Client: The target is a TIGR03899 family protein from Vibrio, possibly a single domain of it: IHNSSMQKLWAQVMKREVTNPGSTSMKALKVLKDMSPKEAQTLQRAASLACSFGGDNSKKLLIGYKAHGGIFNFGKRDTTSNLNMGSFQLPYSSLLVLIELGLLHCTELESGEIGIETPLILAYQGKNLSLQVNTKGIRLLYYRFTPTGNELCKLLGNKPNSQYYDQMLALLNQKFSVSTEASSSVNYTV

The starting minibinder is: MSRRERRRREEEEFEERFDIYMEGYEILYKPEFEKLSEEGRKKMEEKLRERYRKLYEQYLEKKKKQ

Computed backbone of the complex, before any changes:
């Protein structure tokens, strides 16, 4: 277990207090005070997977999507299609750690149904994705950071995980046309 | 409800924030703190308290302007 995650958090807290006094809430400070180095490392891993979407700047952990027709796709893969968060060192037990710290809401959430006419903008670690859903009945599944969790994630800054990004794109391409403003030679998937 | 109670709450918040700030400072600058005598640590803490007091007063001023 490394001190580097704790040192990064405290360095950012102190930097922000000099430039913007009171910018770190008492709730966030109390969490930092009681956080172990292992818990801080768990937060840092979660923060590297966080995204924002839906016109709301709070950070979210995208878990997957749910497809309407809802009960029927055969099977195992389709009414929910999920990312394997354990492969990014965030198994469910790690999410429970963040929930117990008050940094993550305890309930997996569904977005509203994604409209077919207006692209959804998803921001991941400084990259914007335009998601155009190809069918009705698609909802994103995610966990949301609490206000305190969002505050601490912002202290850690953008630090993308390229393997997560690739798997997120692969998942989303199952039901969305995903645009990242590519070169003129790139073809869309429909 | 009174200005006197607001001042007491602010002083309590200052002390609580400073205690937490001091712990974070020790984590960030642990090697420097470990070299200090107990007297040196007290002097350092007093300097940091004065510095943090100024930051906290700036925070209170921003809060009043809202």
């Amino acid at each position: 277990i490394h001190n580097s995650s704790m040192q990064k958090l405290w360095a950012q807290v102190m930097k922000r207090e000099v430039t913007n006094p009171g910018s770190t809430s008492m709730k966030a400070l109390k969490v930092l005070k009681d956080m172990s180095p292992k818990e801080a490392q768990t937060l840092q891993r979660a923060a590297s997977l966080a995204c924002s979407f839906g016109g709301d700047n709070s950070k979210k952990l995208l878990i997957g999507y749910k497809a309407h027709g809802g009960i029927f796709n055969f099977g195992k893969r389709d009414t929910t299609s999920n990312l394997n968060m354990g492969s990014f060192q965030l198994p469910y037990s790690s999410l429970l750690v963040l929930i117990e710290l008050g940094l993550l809401h305890c309930t997996e959430l569904e977005s509203g149904e994604i409209g077919i006419e207006t692209p959804l903008i998803l921001a991941y670690q400084g990259k914007n994705l335009s998601l155009q859903v190809n069918t009705k009945g698609i909802r994103l599944l995610y966990y949301r950071f609490t206000p305190t969790g969002n505050e601490l994630c912002k202290l850690l800054g953008n630090k993308p995980n390229s393997q997560y990004y690739d798997q997120m794109l692969a998942l989303l391409n199952q039901k969305f046309s995903v645009s990242t403003e590519a070169s003129s030679s790139v073809n869309y998937t429909v | 409800m009174s200005r006197r109670e607001r001042r007491r709450r602010e002083e309590e918040e200052f002390e609580e924030r400073f205690d937490i700030y001091m712990e974070g400072y020790e984590i960030l600058y642990k090697p420097e703190f470990e070299k200090l005598s107990e007297e040196g640590r007290k002097k350092m803490e007093e300097k940091l308290r004065e510095r943090y007091r100024k930051l906290y007063e700036q925070y209170l001023e921003k809060k009043k302007k809202q």

Consultant: All structures and binding effects here are predictions, so they may be mistaken.

Client: What does R49K do to the binder?

Consultant: It is predicted to improve binding. Neither arginine nor lysine at this helix 3 position keeps steady contact with the target, so the contacts don't explain the gain. This design becomes the parent.

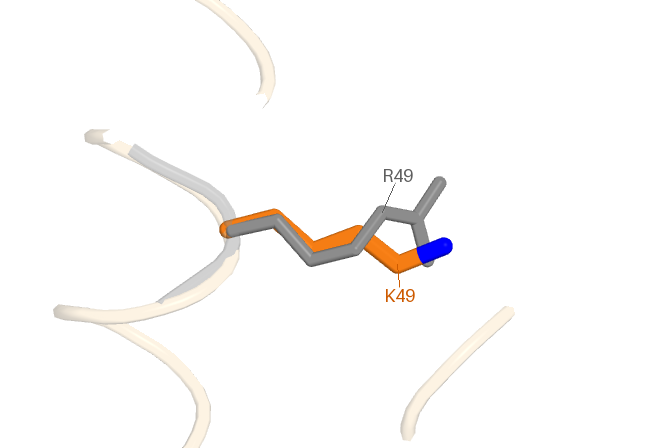
R49K, with no target residue near enough to draw; close-ups show the old side chain gray, the new one orange and target residues blue. The close-ups each come from a single predicted structure, whose polar contacts are dashed; only those that persist from model to model count as bonds in the text.

Client: And L55A, in the same helix?

Consultant: That design is predicted to bind worse. Leucine lies against target E17 and P21, while alanine reaches only P21. Binder Y52 gains a hydrogen bond to target E17, but binder Y21 loses its contacts with target E17 and L29, so the cost may be partly indirect. We keep L55.

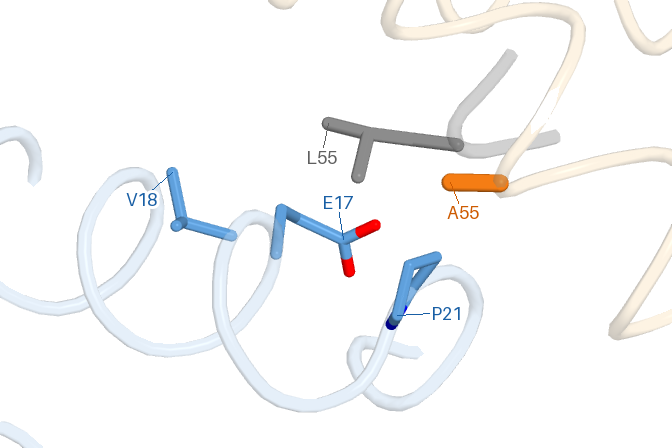
L55A with target E17, V18 and P21.

Client: What about E16D and E23I together, in helix 1?

Consultant: The pair is inferior by the score. The shorter aspartate loses E16's salt bridge to target K30 and only grazes target M26, while isoleucine still touches target K33. Binder R17 gains a salt bridge to target E17 as Y21's contacts there disappear. Lost reach at position 16 is a plausible cause, but the substitutions aren't separated, and neither is kept.

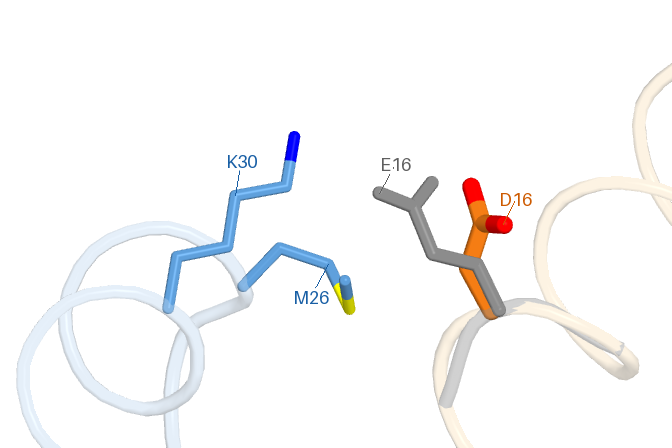
E16D with target M26 and K30.

Client: How does G24V fare?

Consultant: It is predicted to impair binding severely. This helix 1 glycine sits just within reach of target W10 and M14, and with valine the binder cannot be placed confidently. There is probably no room for a branched side chain, so glycine stays.

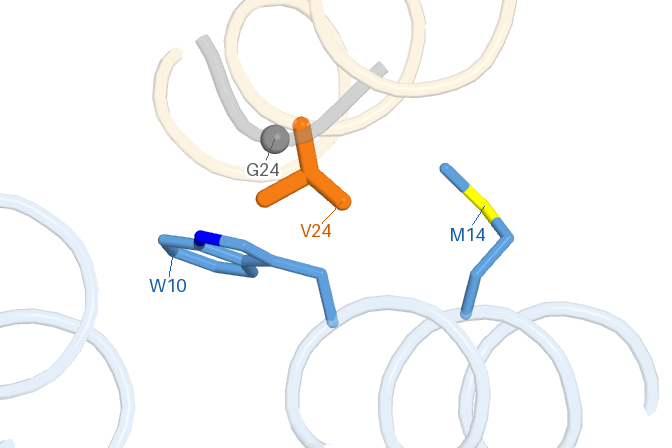
G24V with target W10 and M14.

Client: What happens with E16R?

Consultant: The design is predicted to bind much worse, and no reliable arrangement of the complex emerges. Glutamate rests on target M26 and pairs with target K30. Arginine would put a positive charge beside that lysine, presumably turning attraction into repulsion. The parent stands.

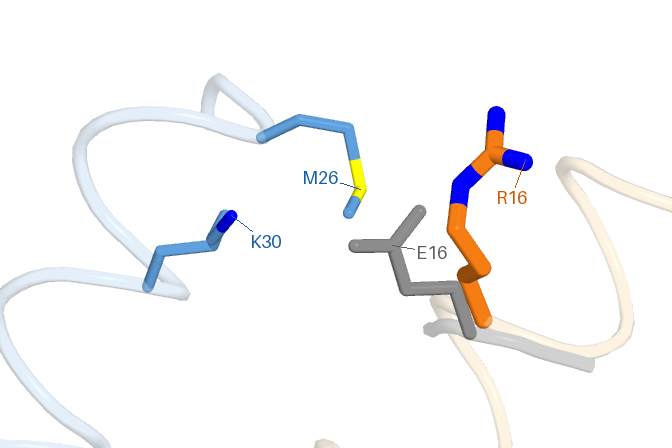
E16R with target M26 and K30.

Client: And I20F, in helix 1?

Consultant: It is predicted to be damaging. Phenylalanine keeps isoleucine's contacts with target W10, L29 and K33 and adds M26 and K30. Yet binder Y21 again loses target E17 and L29, while binder R17 forms its salt bridge. The larger ring may unsettle its neighbors despite touching more of the target. I20 remains.

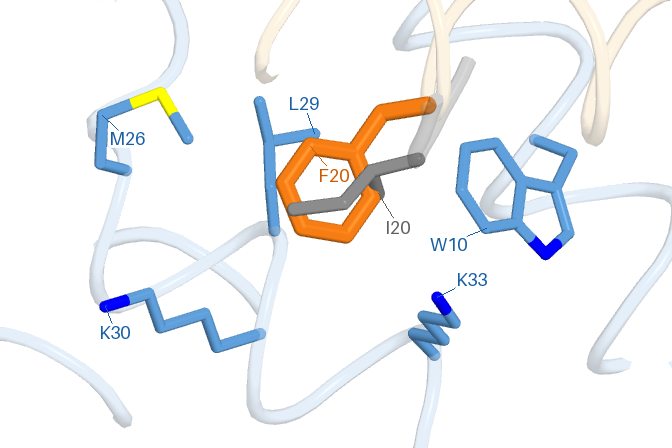
I20F with target W10, M26, L29, K30 and K33.

Client: What does K62L do in helix 3?

Consultant: The design is far inferior by the score. Lysine hydrogen-bonds to target N20, whereas leucine cannot and merely brushes target P21. A polar side chain seems to suit this spot, though that bond may not explain so large a drop. We keep the lysine.

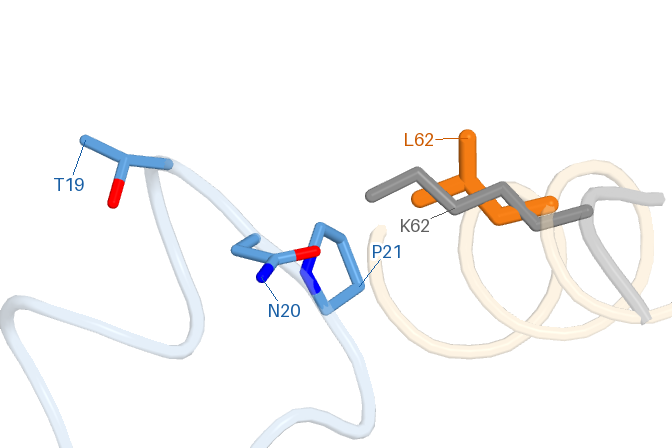
K62L with target T19, N20 and P21.

Client: How about Y25M, in helix 1?

Consultant: It is predicted to impair binding greatly. The tyrosine ring lies against target M14, which the flexible methionine hardly meets. Binder R17 and Y52 take up polar contacts with target E17, while binder Y21 loses E17 and L29. The broad ring may help seat the helix, and it stays.

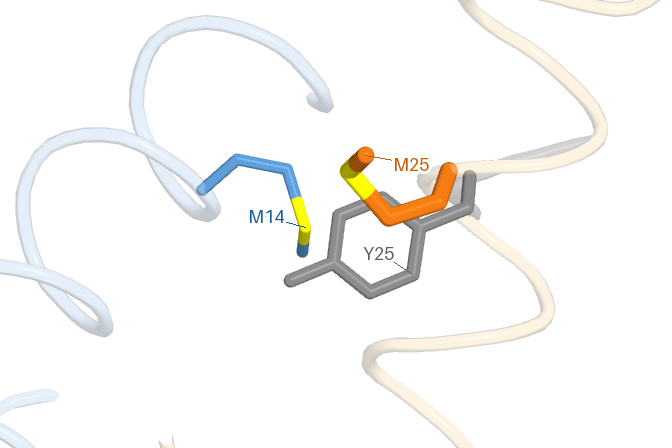
Y25M with target M14.

Client: What about Y21L, a turn away?

Consultant: This design is predicted to bind better. Tyrosine touches target V13, M14, E17 and L29 and hydrogen-bonds to E17; leucine retains only packing against M14 and E17. Binder R17 now forms a salt bridge with target E17 and meets target G22, and binder Y52 hydrogen-bonds to E17, though binder K62 loses its bond to target N20.

Leucine may let these partners reach the glutamate while still filling the space beside M14. Similar bonds appear in inferior designs, so they alone are not enough. This is the new parent.

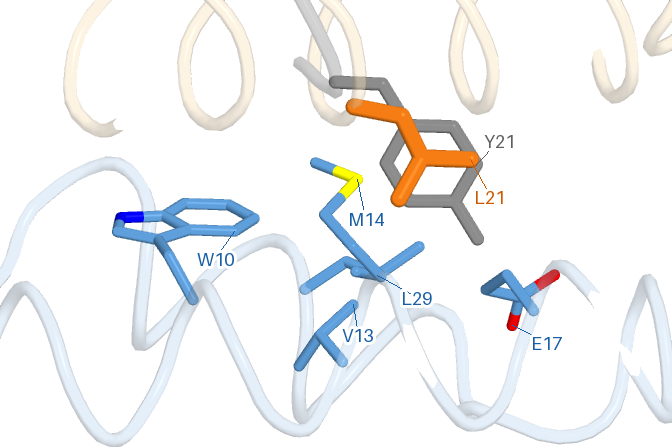
Y21L with target W10, V13, M14, E17 and L29.

Client: What does the binder's R17Q do on that parent?

Consultant: It is predicted to be very damaging. Glutamine still lies against target M26 and L29, but gives up arginine's salt bridge to target E17, its hydrogen bond to the target T24 backbone and its contact with target G22. Both length and charge appear to matter here, so arginine is retained.

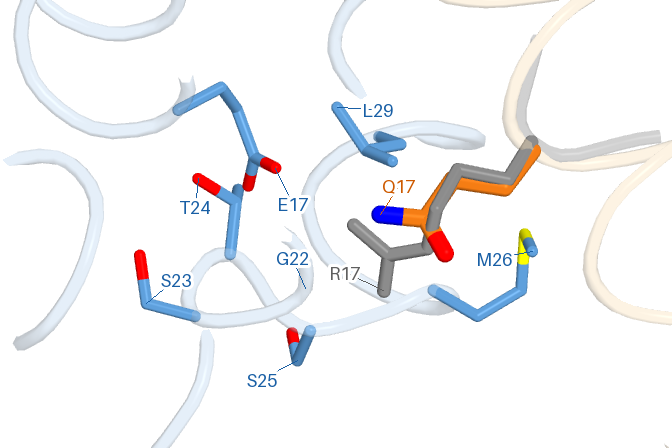
R17Q with target E17, G22, S23, T24, S25, M26 and L29.

Client: And L21I?

Consultant: The design is inferior by the score. Both isomers touch target M14 and E17, although binder L55 loses contact with target P21. Isoleucine branches closer to the backbone and may fit less comfortably, but the contacts say little. Leucine stays.

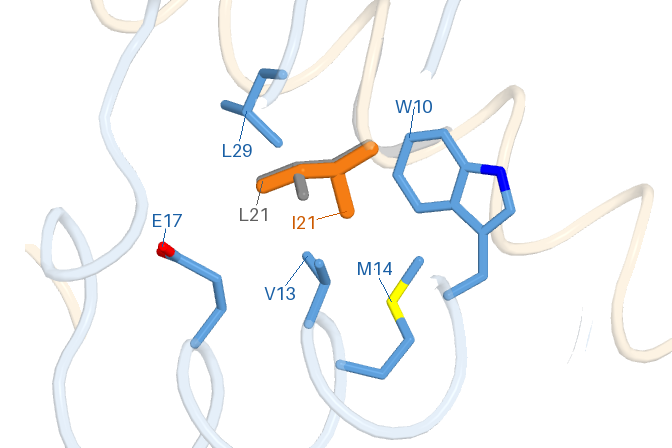
L21I with target W10, V13, M14, E17 and L29.

Client: How does E23M fare?

Consultant: It is predicted to be tolerated, with essentially no change. Methionine loses the glutamate's salt bridge to target K33 but still lies along that lysine. Either the bridge contributes little or nonpolar contact makes up for it. The parent keeps E23.

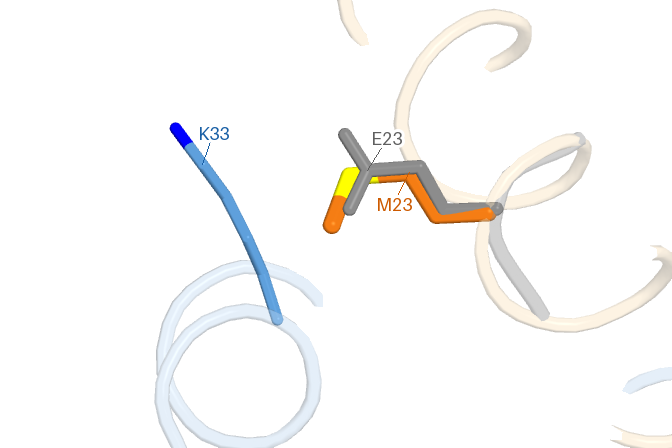
E23M with target K33.

Client: What about the binder's E16G combined with R17Y?

Consultant: Together they are predicted to impair binding sharply. Glycine loses the salt bridge to target K30 and most contact with target M26. Tyrosine touches target M26 and L29 and hydrogen-bonds to target E17, but lacks arginine's salt bridge and its bond to the target T24 backbone. Binder L21 and Y52 also lose interactions with target E17. Either substitution could be responsible, and both are dropped.

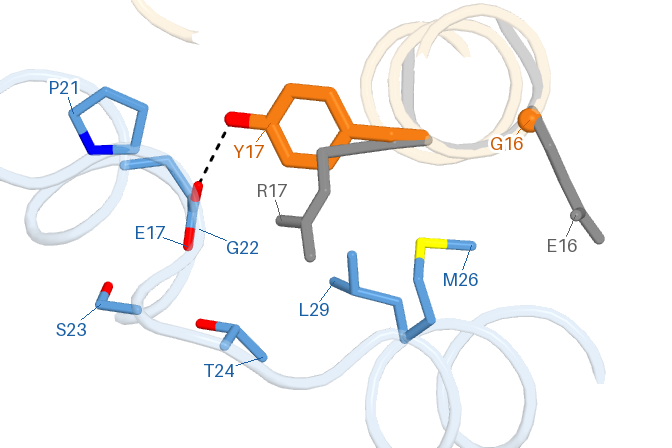
R17Y and E16G with target E17, P21, G22, S23, T24, M26 and L29.

Client: And I27F with L55G?

Consultant: The combination is predicted to be advantageous. In helix 1, isoleucine touches target W10, while phenylalanine spreads across target M6, Q7 and W10. In helix 3, glycine gives up most of leucine's contact with target P21. The wider aromatic coverage is an appealing explanation, but neither substitution appears alone, so neither can take the credit. Both enter the parent.

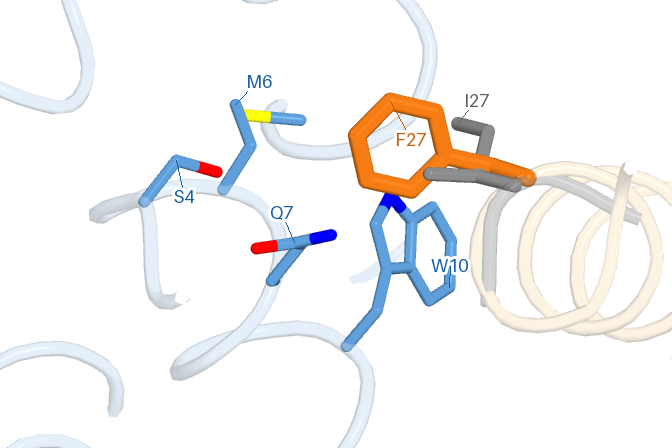
I27F with target S4, M6, Q7 and W10.

Client: What does Y52F do in helix 3?

Consultant: That design is predicted to bind worse. Tyrosine hydrogen-bonds to target E17 and nestles against E17 and P21. Without the hydroxyl, the ring only skims target M14 and E17, and binder Y56 loses target G22. The hydroxyl likely anchors the ring, so Y52 stays.

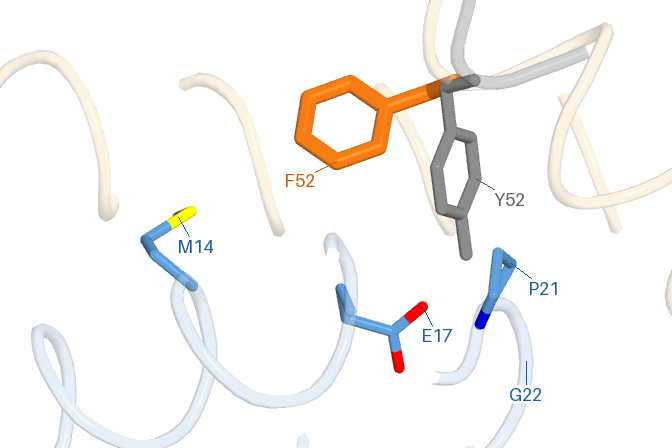
Y52F with target M14, E17, P21 and G22.

Client: Which design comes out best overall?

Consultant: The one carrying Y21L, I27F, R49K and L55G, which is predicted to bind far better than the start, with a confidently modelled interface: MSRRERRRREEEEFEERFDILMEGYEFLYKPEFEKLSEEGRKKMEEKLKERYRKGYEQYLEKKKKQ

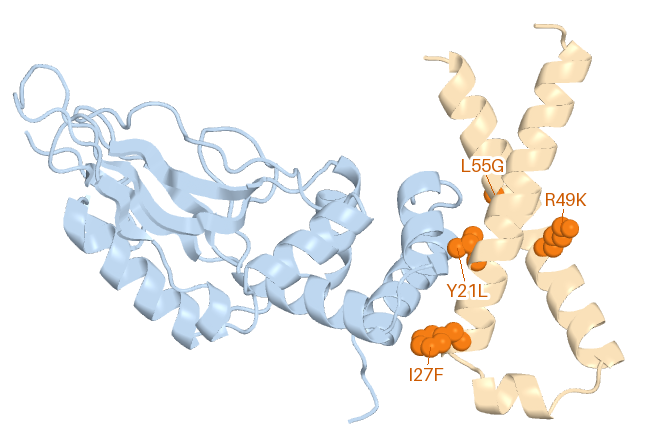
The final complex, with the target pale blue, the binder pale orange and side chains that differ from the start as orange spheres.

Client: So what does this target want from a binder?

Consultant: The predictions favor polar partners for its charged residues: binder R17 and Y52 around target E17, with the arginine also reaching the target T24 backbone, and binder E16 opposite target K30. Binder position 23, beside target K33, accepts glutamate or methionine.

For the target's hydrophobic helical surface, they favor binder I20 against L29, L21 against M14, and F27 with L28 around Q7 and W10, though F27 is supported only together with G55. Binder Y52, Y56 and Y59 cover the target's P21–G22 loop. Binder Y25 and K62 are worth keeping, although neither holds a steady target contact in the final model.

On the binder, the predictions argue against positive charge at 16, losing arginine at 17, an aromatic ring at 20, tyrosine or isoleucine in place of leucine at 21, a bulkier residue such as valine at 24, and removing the hydroxyl at 52.